# Fitting a minibinder to PurS

The target is PurS, a subunit of phosphoribosylformylglycinamidine synthase, an enzyme of purine biosynthesis.

Target sequence: MTGYTATVTVRLKHGVLDPEAETTQQALERLGFELEDLRSADRFEIDLEAESAEDARERADEMAERLLANPTIHDYDVEVDER

Starting minibinder, 94 residues: SIKMEKKELKKKLLEAIRNGDKDEFPLFYVAYLFLKKDILTALHNGNEELAKEHIKGSAKNLAKDPDAKEYEDVFEEVFLELFEEIKEEYKKNQ

The site spans two target loops, Gly15 to Leu17 and Leu67 to Ile73, and nearby strands and helices. The binder faces it with helices 2 and 3. All structures here come from a model, and binding effects are predicted from them, not measured.

Each mutant is built on, and compared with, the template, our best design so far. Residues are the binder's unless labelled as the target's.

## Helix 2 and its neighbours

Problem: Asp38 hydrogen-bonds to target Asn70, and Asn45 to the backbone of target Leu17. So if I introduce Asp38Ser+Asn45Trp, does binding go down?

Solution: Yes, predicted binding drops sharply. No reliable pose emerges, perhaps because two hydrogen-bonding side chains are replaced at once.

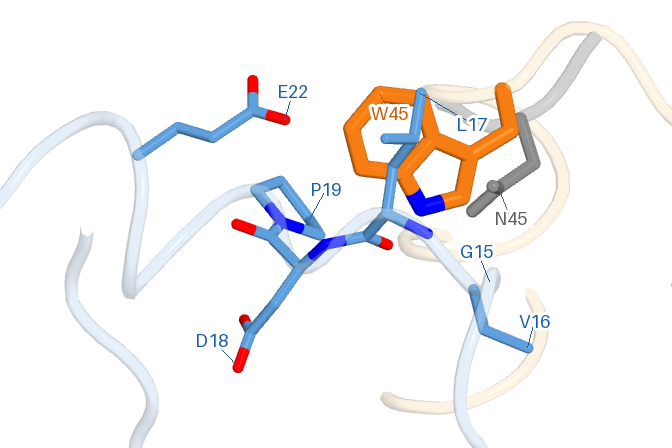
Asn45Trp laid onto the template's pose near target Leu17 and Pro19, with the old side chain gray, the new orange and target residues blue. Here and below, any dashes link polar atoms that lie close in one sampled model; a bond that most other predictions lack is treated as absent in the text.

Problem: Phe34 rests against target Phe44, Leu67 and Leu68, while Leu50 grazes target Thr72 and Ile73. True or false: Phe34Met+Leu50Ser strengthens binding.

Solution: False; predicted binding gets much weaker. The binder cannot be placed with confidence, and reduced hydrophobic surface is a plausible cause.

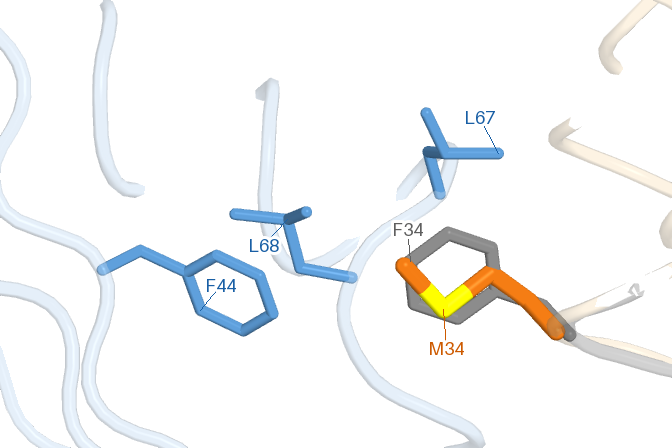
Phe34Met beside target Phe44, Leu67 and Leu68.

Problem: Ala31 brushes target Leu67, and Asn45 holds the backbone of target Leu17. Give a verdict on Ala31Val+Asn45Arg: tighter, looser or the same?

Solution: Far looser, by prediction, with no dependable pose. Both side chains grow, and either might crowd the interface.

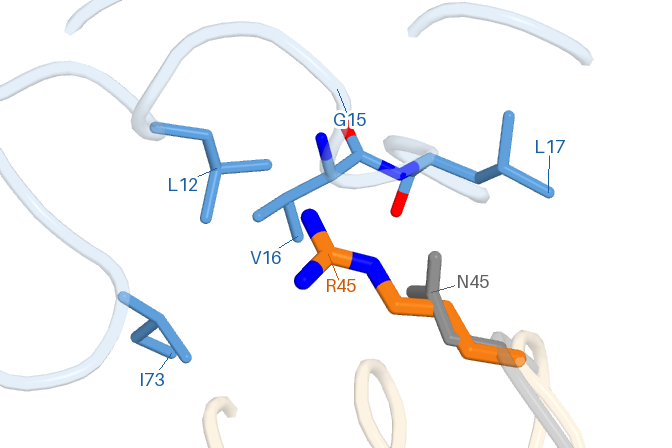
Asn45Arg overlaid on the template's pose near target Val16 and Leu17.

## Helix 3 and the loop around target Asn70

Problem: His54 hydrogen-bonds to target Asn70 and touches target Thr72 and Ile73; Asp65 has no steady partner. Could His54Ala+Asp65Glu boost affinity?

Solution: Yes, predicted binding rises greatly, and this becomes the template. Ala54 bonds to target Asn70 through backbone, and Glu65 forms a salt bridge with target Arg66. Asp38 switches from target Asn70 to target His74, while Thr41 and Leu50 settle against target Ile73. The smaller alanine may let the helices seat closer, and glutamate reaches farther than aspartate, but their contributions cannot be separated.

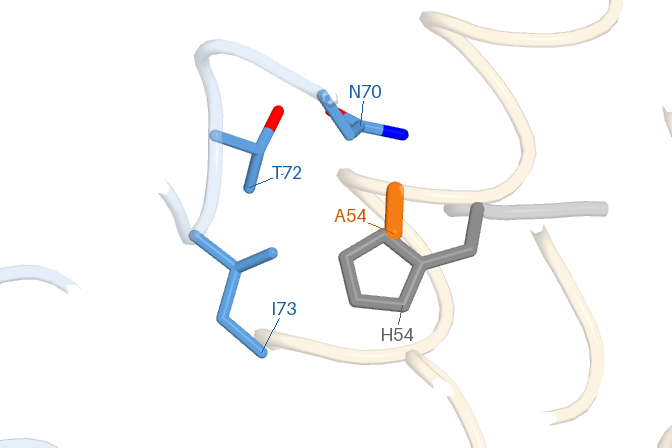
His54Ala beside target Asn70, Thr72 and Ile73.

Problem: Asn47, in a loop, makes no lasting contact, and Glu53 skims target Thr72. If I introduce Asn47Asp+Glu53Lys, does binding go down?

Solution: No, predicted binding holds steady, and we keep the template. Lys53 leans on target Thr72 and Asp47 stays free, with no evident net benefit.

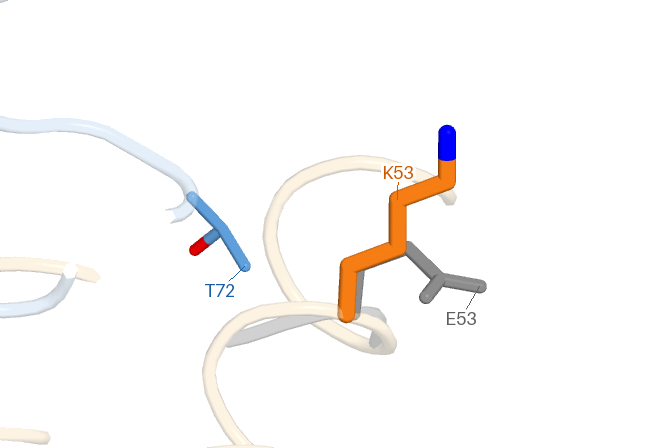
Glu53Lys beside target Thr72.

Problem: Leu35 grazes target Asn70, while Asp38 touches target Ile73 and bonds to target His74. True or false: Leu35Asp+Asp38Lys strengthens binding.

Solution: False; computed binding is far weaker and the pose uncertain. Reversing the charge at 38 may break its hydrogen bond, and Asp35 may be costly to bury.

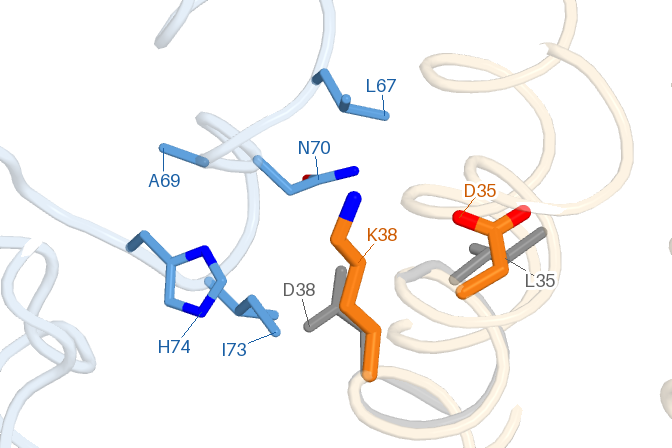
Leu35Asp+Asp38Lys near target Asn70, Ile73 and His74.

Problem: Asn45 lies against target Val16 and Leu17, and Leu50 against target Thr72 and Ile73. Your verdict on Asn45Tyr+Leu50Met: tighter, looser or the same?

Solution: Much looser in the prediction, with no convincing placement. Tyrosine probably cannot reproduce asparagine's bond to the target backbone, though methionine may also fit poorly.

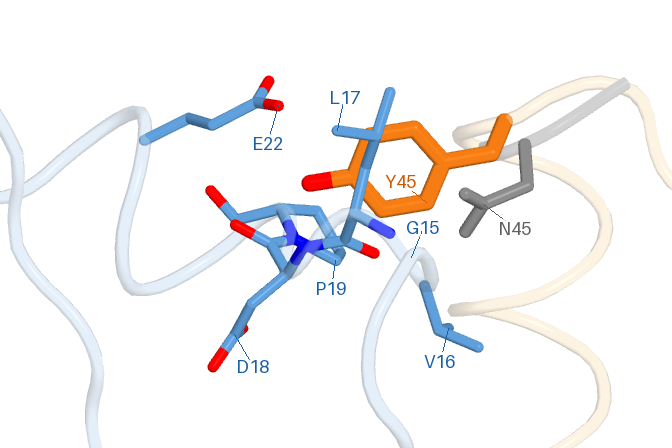
Asn45Tyr overlaid on the template's pose near target Val16, Leu17 and Pro19.

Problem: Ala54 has its backbone bond with target Asn70, and Glu65 pairs with target Arg66. Could Ala54Gln+Glu65Gly boost affinity?

Solution: No, expected binding falls steeply. Gln54 touches target Asn70 without that bond, and the salt bridge disappears. Asp38 also loses target His74, and Thr41 loses target Ile73, suggesting that bulk at 54 may unseat the helices.

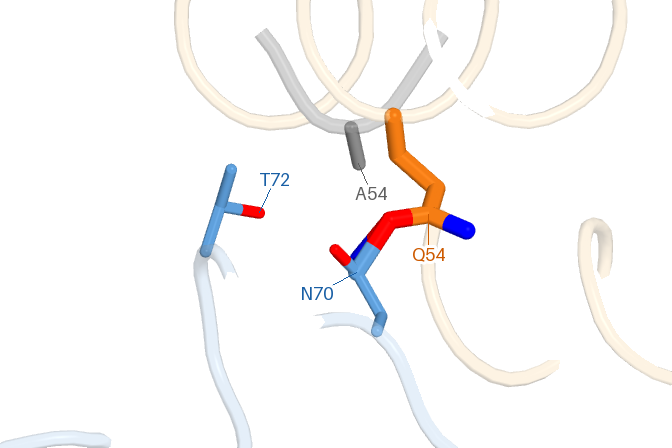
Ala54Gln beside target Asn70 and Thr72.

## Along both helices

Problem: Asn45 bonds to the backbone of target Leu17, and Glu53 just reaches target Thr72. If I introduce Asn45Gln+Glu53Phe, does binding go down?

Solution: Yes, predicted binding plunges, leaving no trustworthy pose. One extra methylene may misplace the amide, although Phe53 could also be responsible.

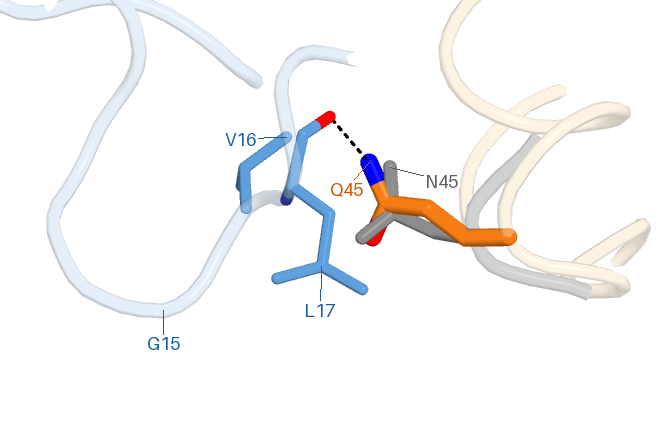
Asn45Gln beside target Gly15, Val16 and Leu17.

Problem: Lys37 forms a salt bridge with target Asp42, and Ser58 brushes target Asn70. True or false: Lys37Arg+Ser58Thr strengthens binding.

Solution: False; predicted binding is essentially unchanged, so the template stays. Arg37 keeps the bridge, suggesting either positive residue serves. Thr58 has no steady contact, and target Asn70 bonds to Asp38 instead of Ala54.

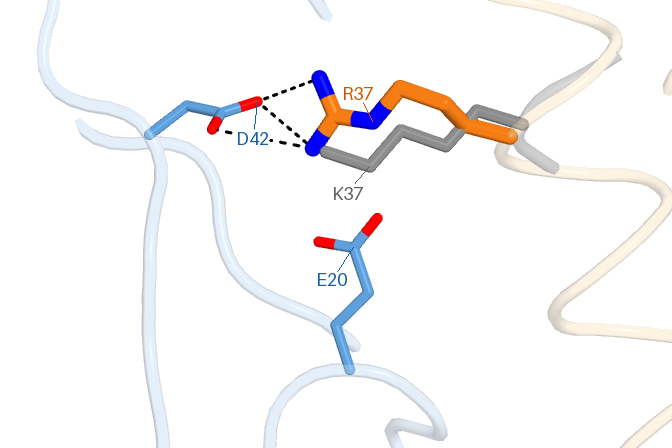
Lys37Arg near target Glu20 and Asp42.

Problem: Thr41 nestles against target Leu12 and Ile73; Asn61 bonds to the backbone of target Glu65 and touches target Arg66. Judge Thr41Gln+Asn61Ala: tighter, looser or the same?

Solution: Far looser, as modelled, with the pose unresolved. Glutamine may be too long and polar for that hydrophobic spot, and alanine has no side-chain donor.

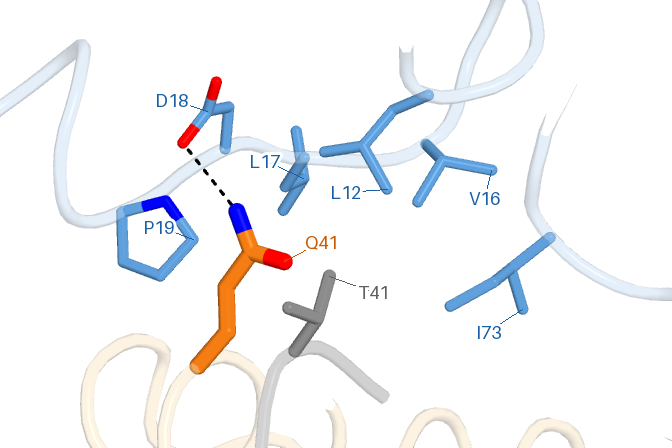
Thr41Gln among target Leu12, Pro19 and Ile73.

Problem: Leu50 covers target Thr72 and Ile73, and Glu53 skims that threonine. Could Leu50Phe+Glu53Lys boost affinity?

Solution: No, it greatly reduces predicted binding. Phe50 meets target Val16 and Ile73, and Lys53 meets target Thr72, but Thr41 loses target Ile73 and Lys64 loses target Arg66. Since Glu53Lys is tolerated in an earlier mutant, the bulky ring is the likelier cause.

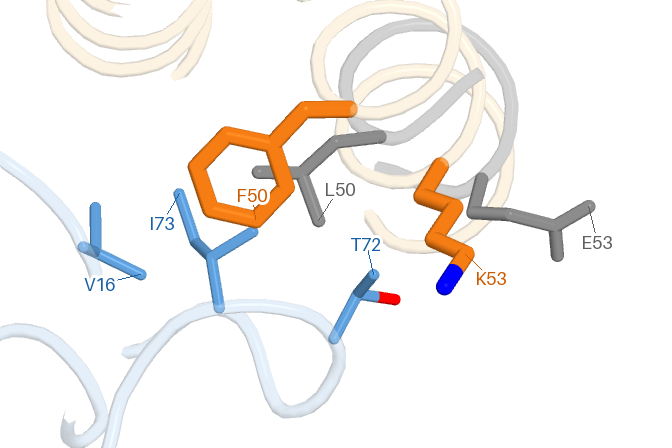
Leu50Phe+Glu53Lys near target Val16, Thr72 and Ile73.

Problem: Phe34 sits on target Phe44, Leu67 and Leu68, and Asn61 bonds to the backbone of target Glu65. If I introduce Phe34Ile+Asn61Lys, does binding go down?

Solution: Yes, computed binding drops a long way. Ile34 retains only target Leu67. Lys61 touches target Arg66 and bonds to the backbone of target Ala69, while Lys64 leaves that arginine. The new bond may not repay the lost packing.

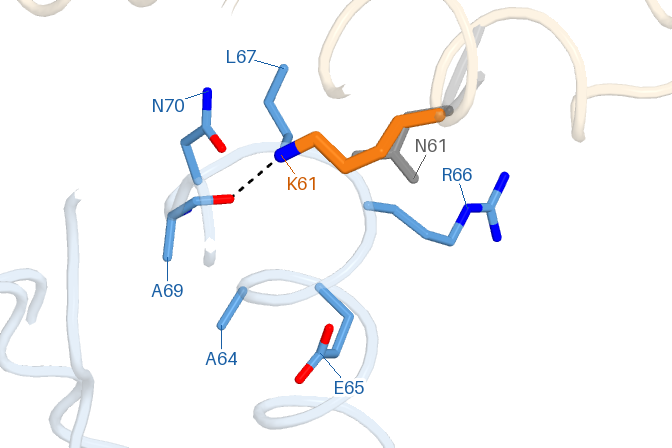
Asn61Lys near target Glu65, Arg66 and Ala69.

Problem: Thr41 contacts target Leu12 and Ile73, and Glu65 pairs with target Arg66. True or false: Thr41Asn+Glu65Tyr strengthens binding.

Solution: False; predicted binding weakens severely, with no clear docking. Asparagine lacks threonine's methyl group and tyrosine lacks glutamate's charge; either could matter.

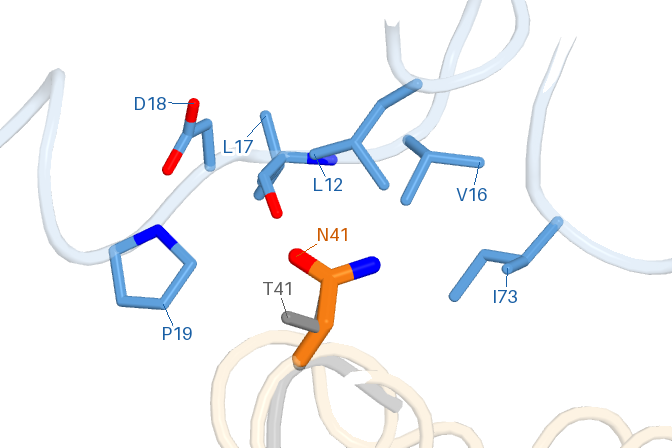
Thr41Asn overlaid on the template's pose near target Leu12 and Ile73.

Problem: Phe34 covers target Phe44, Leu67 and Leu68, while Lys37 pairs with target Asp42. Your verdict on Phe34Gln+Lys37Ser: tighter, looser or the same?

Solution: Much looser, by prediction. Gln34 only grazes the two leucines, and Ser37 finds no steady partner. Losing hydrophobic packing and a salt bridge together probably explains it.

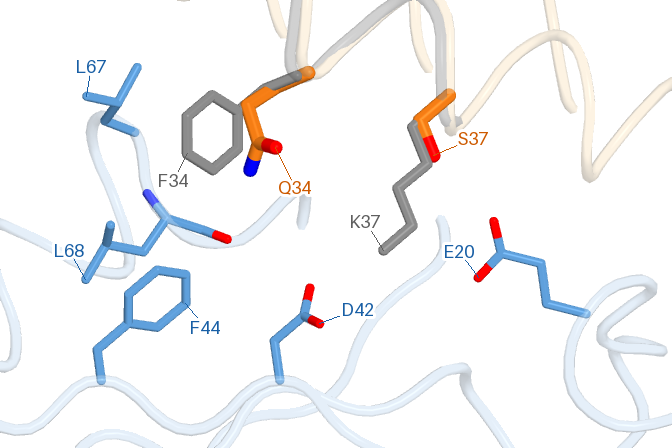
Phe34Gln+Lys37Ser near target Asp42, Phe44, Leu67 and Leu68.

Problem: His44 touches target Leu17 and Pro19 and bonds to target Glu22; Glu65 pairs with target Arg66. Could His44Trp+Glu65Asp boost affinity?

Solution: No, predicted binding stays level, and the template stands. Trp44 keeps target Pro19 and Glu22, plausibly because it too offers a ring NH. Asp65 hardly reaches target Arg66, but Thr41 picks up target Pro19, so gains and losses may cancel.

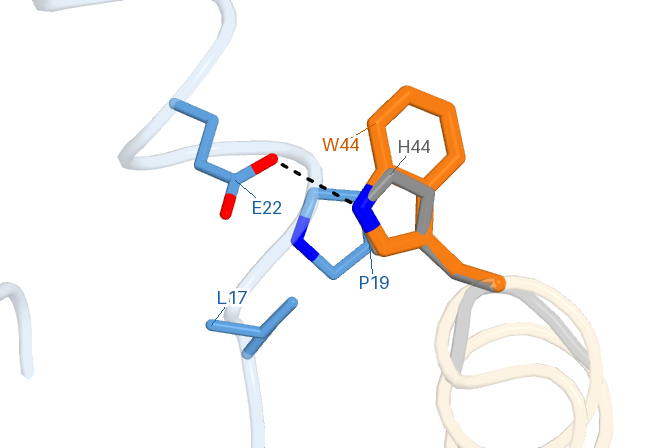
His44Trp beside target Leu17, Pro19 and Glu22.

## Facing target Arg66 to His74

Problem: Asp38 bonds to target His74, and Ala42 brushes target Ile73. If I introduce Asp38Asn+Ala42Ser, does binding go down?

Solution: Yes, predicted binding drops. Asn38 touches target Asn70 and Ile73 without bonding to the histidine, and Ala54 loses its backbone bond. Ser42 keeps only a light contact. The charge at 38 may matter, though this pair cannot prove it.

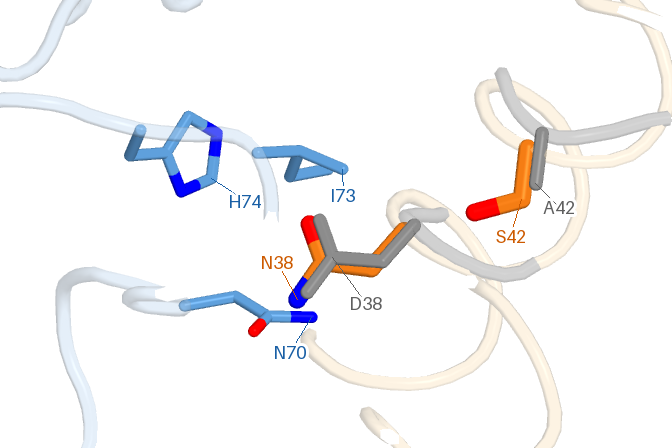
Asp38Asn+Ala42Ser near target Asn70, Ile73 and His74.

Problem: Gly57 has no stable contact, and Ser58 grazes target Asn70. True or false: Gly57Gln+Ser58Ala strengthens binding.

Solution: True, predicted binding improves, and this becomes the template. Gln57 lies across target Asn70, Pro71 and Thr72, Ala58 still grazes target Asn70, and Thr41 gains target Pro19. Added packing may help, as may both new residues' preference for helices.

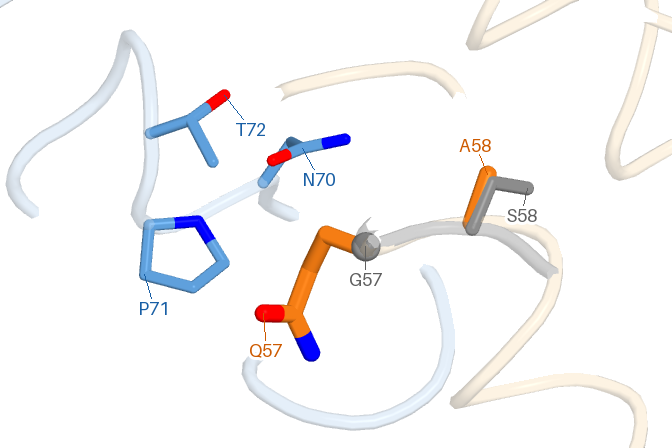
Gly57Gln+Ser58Ala beside target Asn70, Pro71 and Thr72.

Problem: Ala42 skims target Ile73, and Glu65 pairs with target Arg66. Give a verdict on Ala42Thr+Glu65Leu: tighter, looser or the same?

Solution: Looser, as computed. Leu65 cannot form the salt bridge. Ala54 gains target Thr72, but Asp38 loses target His74 and Thr41 loses target Pro19 and Ile73. Thr42, still in light contact, may nudge its neighbours aside.

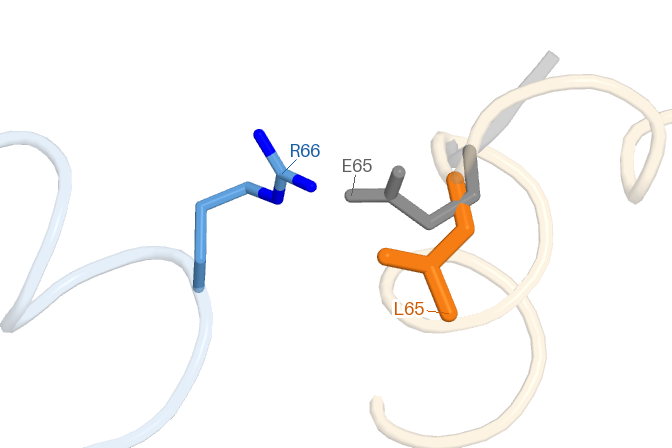
Glu65Leu beside target Arg66.

## The whole interface

The best design carries His54Ala+Gly57Gln+Ser58Ala+Asp65Glu. It is predicted to bind far better than the start, with a confidently modelled interface.

Final sequence: SIKMEKKELKKKLLEAIRNGDKDEFPLFYVAYLFLKKDILTALHNGNEELAKEAIKQAAKNLAKEPDAKEYEDVFEEVFLELFEEIKEEYKKNQ

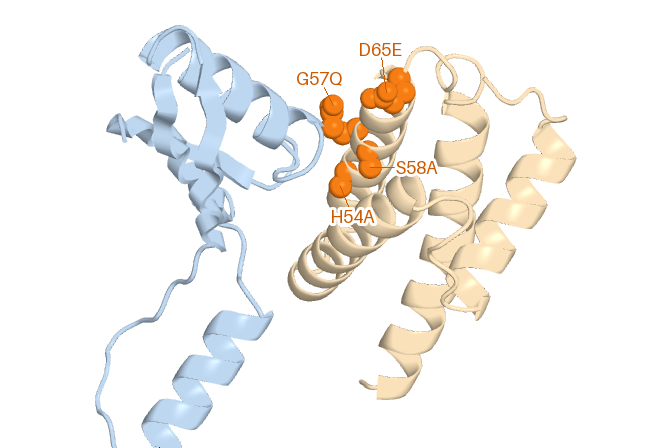
The final complex, with the target pale blue, the binder pale orange and side chains that differ from the start as orange spheres.

So what does PurS want? On helix 2, the predictions favor aromatic Phe34 over target Leu67 and Leu68, a positive residue at 37 for target Asp42, and Asp38 for target His74. They also favor compact Thr41 against target Leu12 and Ile73, a hydrogen-bonding ring at 44 for target Glu22, and Asn45 for the backbone of target Leu17.

On helix 3, they favor Leu50 against target Ile73, small residues at 54 and 58, Gln57 across target Asn70 to Thr72, and Asn61 for the backbone of target Glu65. In the following loop, Glu65 reaches target Arg66, although aspartate is tolerated alongside Trp44.

The predictions argue against replacing Asn45 or Thr41, removing the ring at 34 or the acid at 38, and adding bulk at 42, 50 or 54. Because the mutations come in pairs, each single-position preference remains an inference.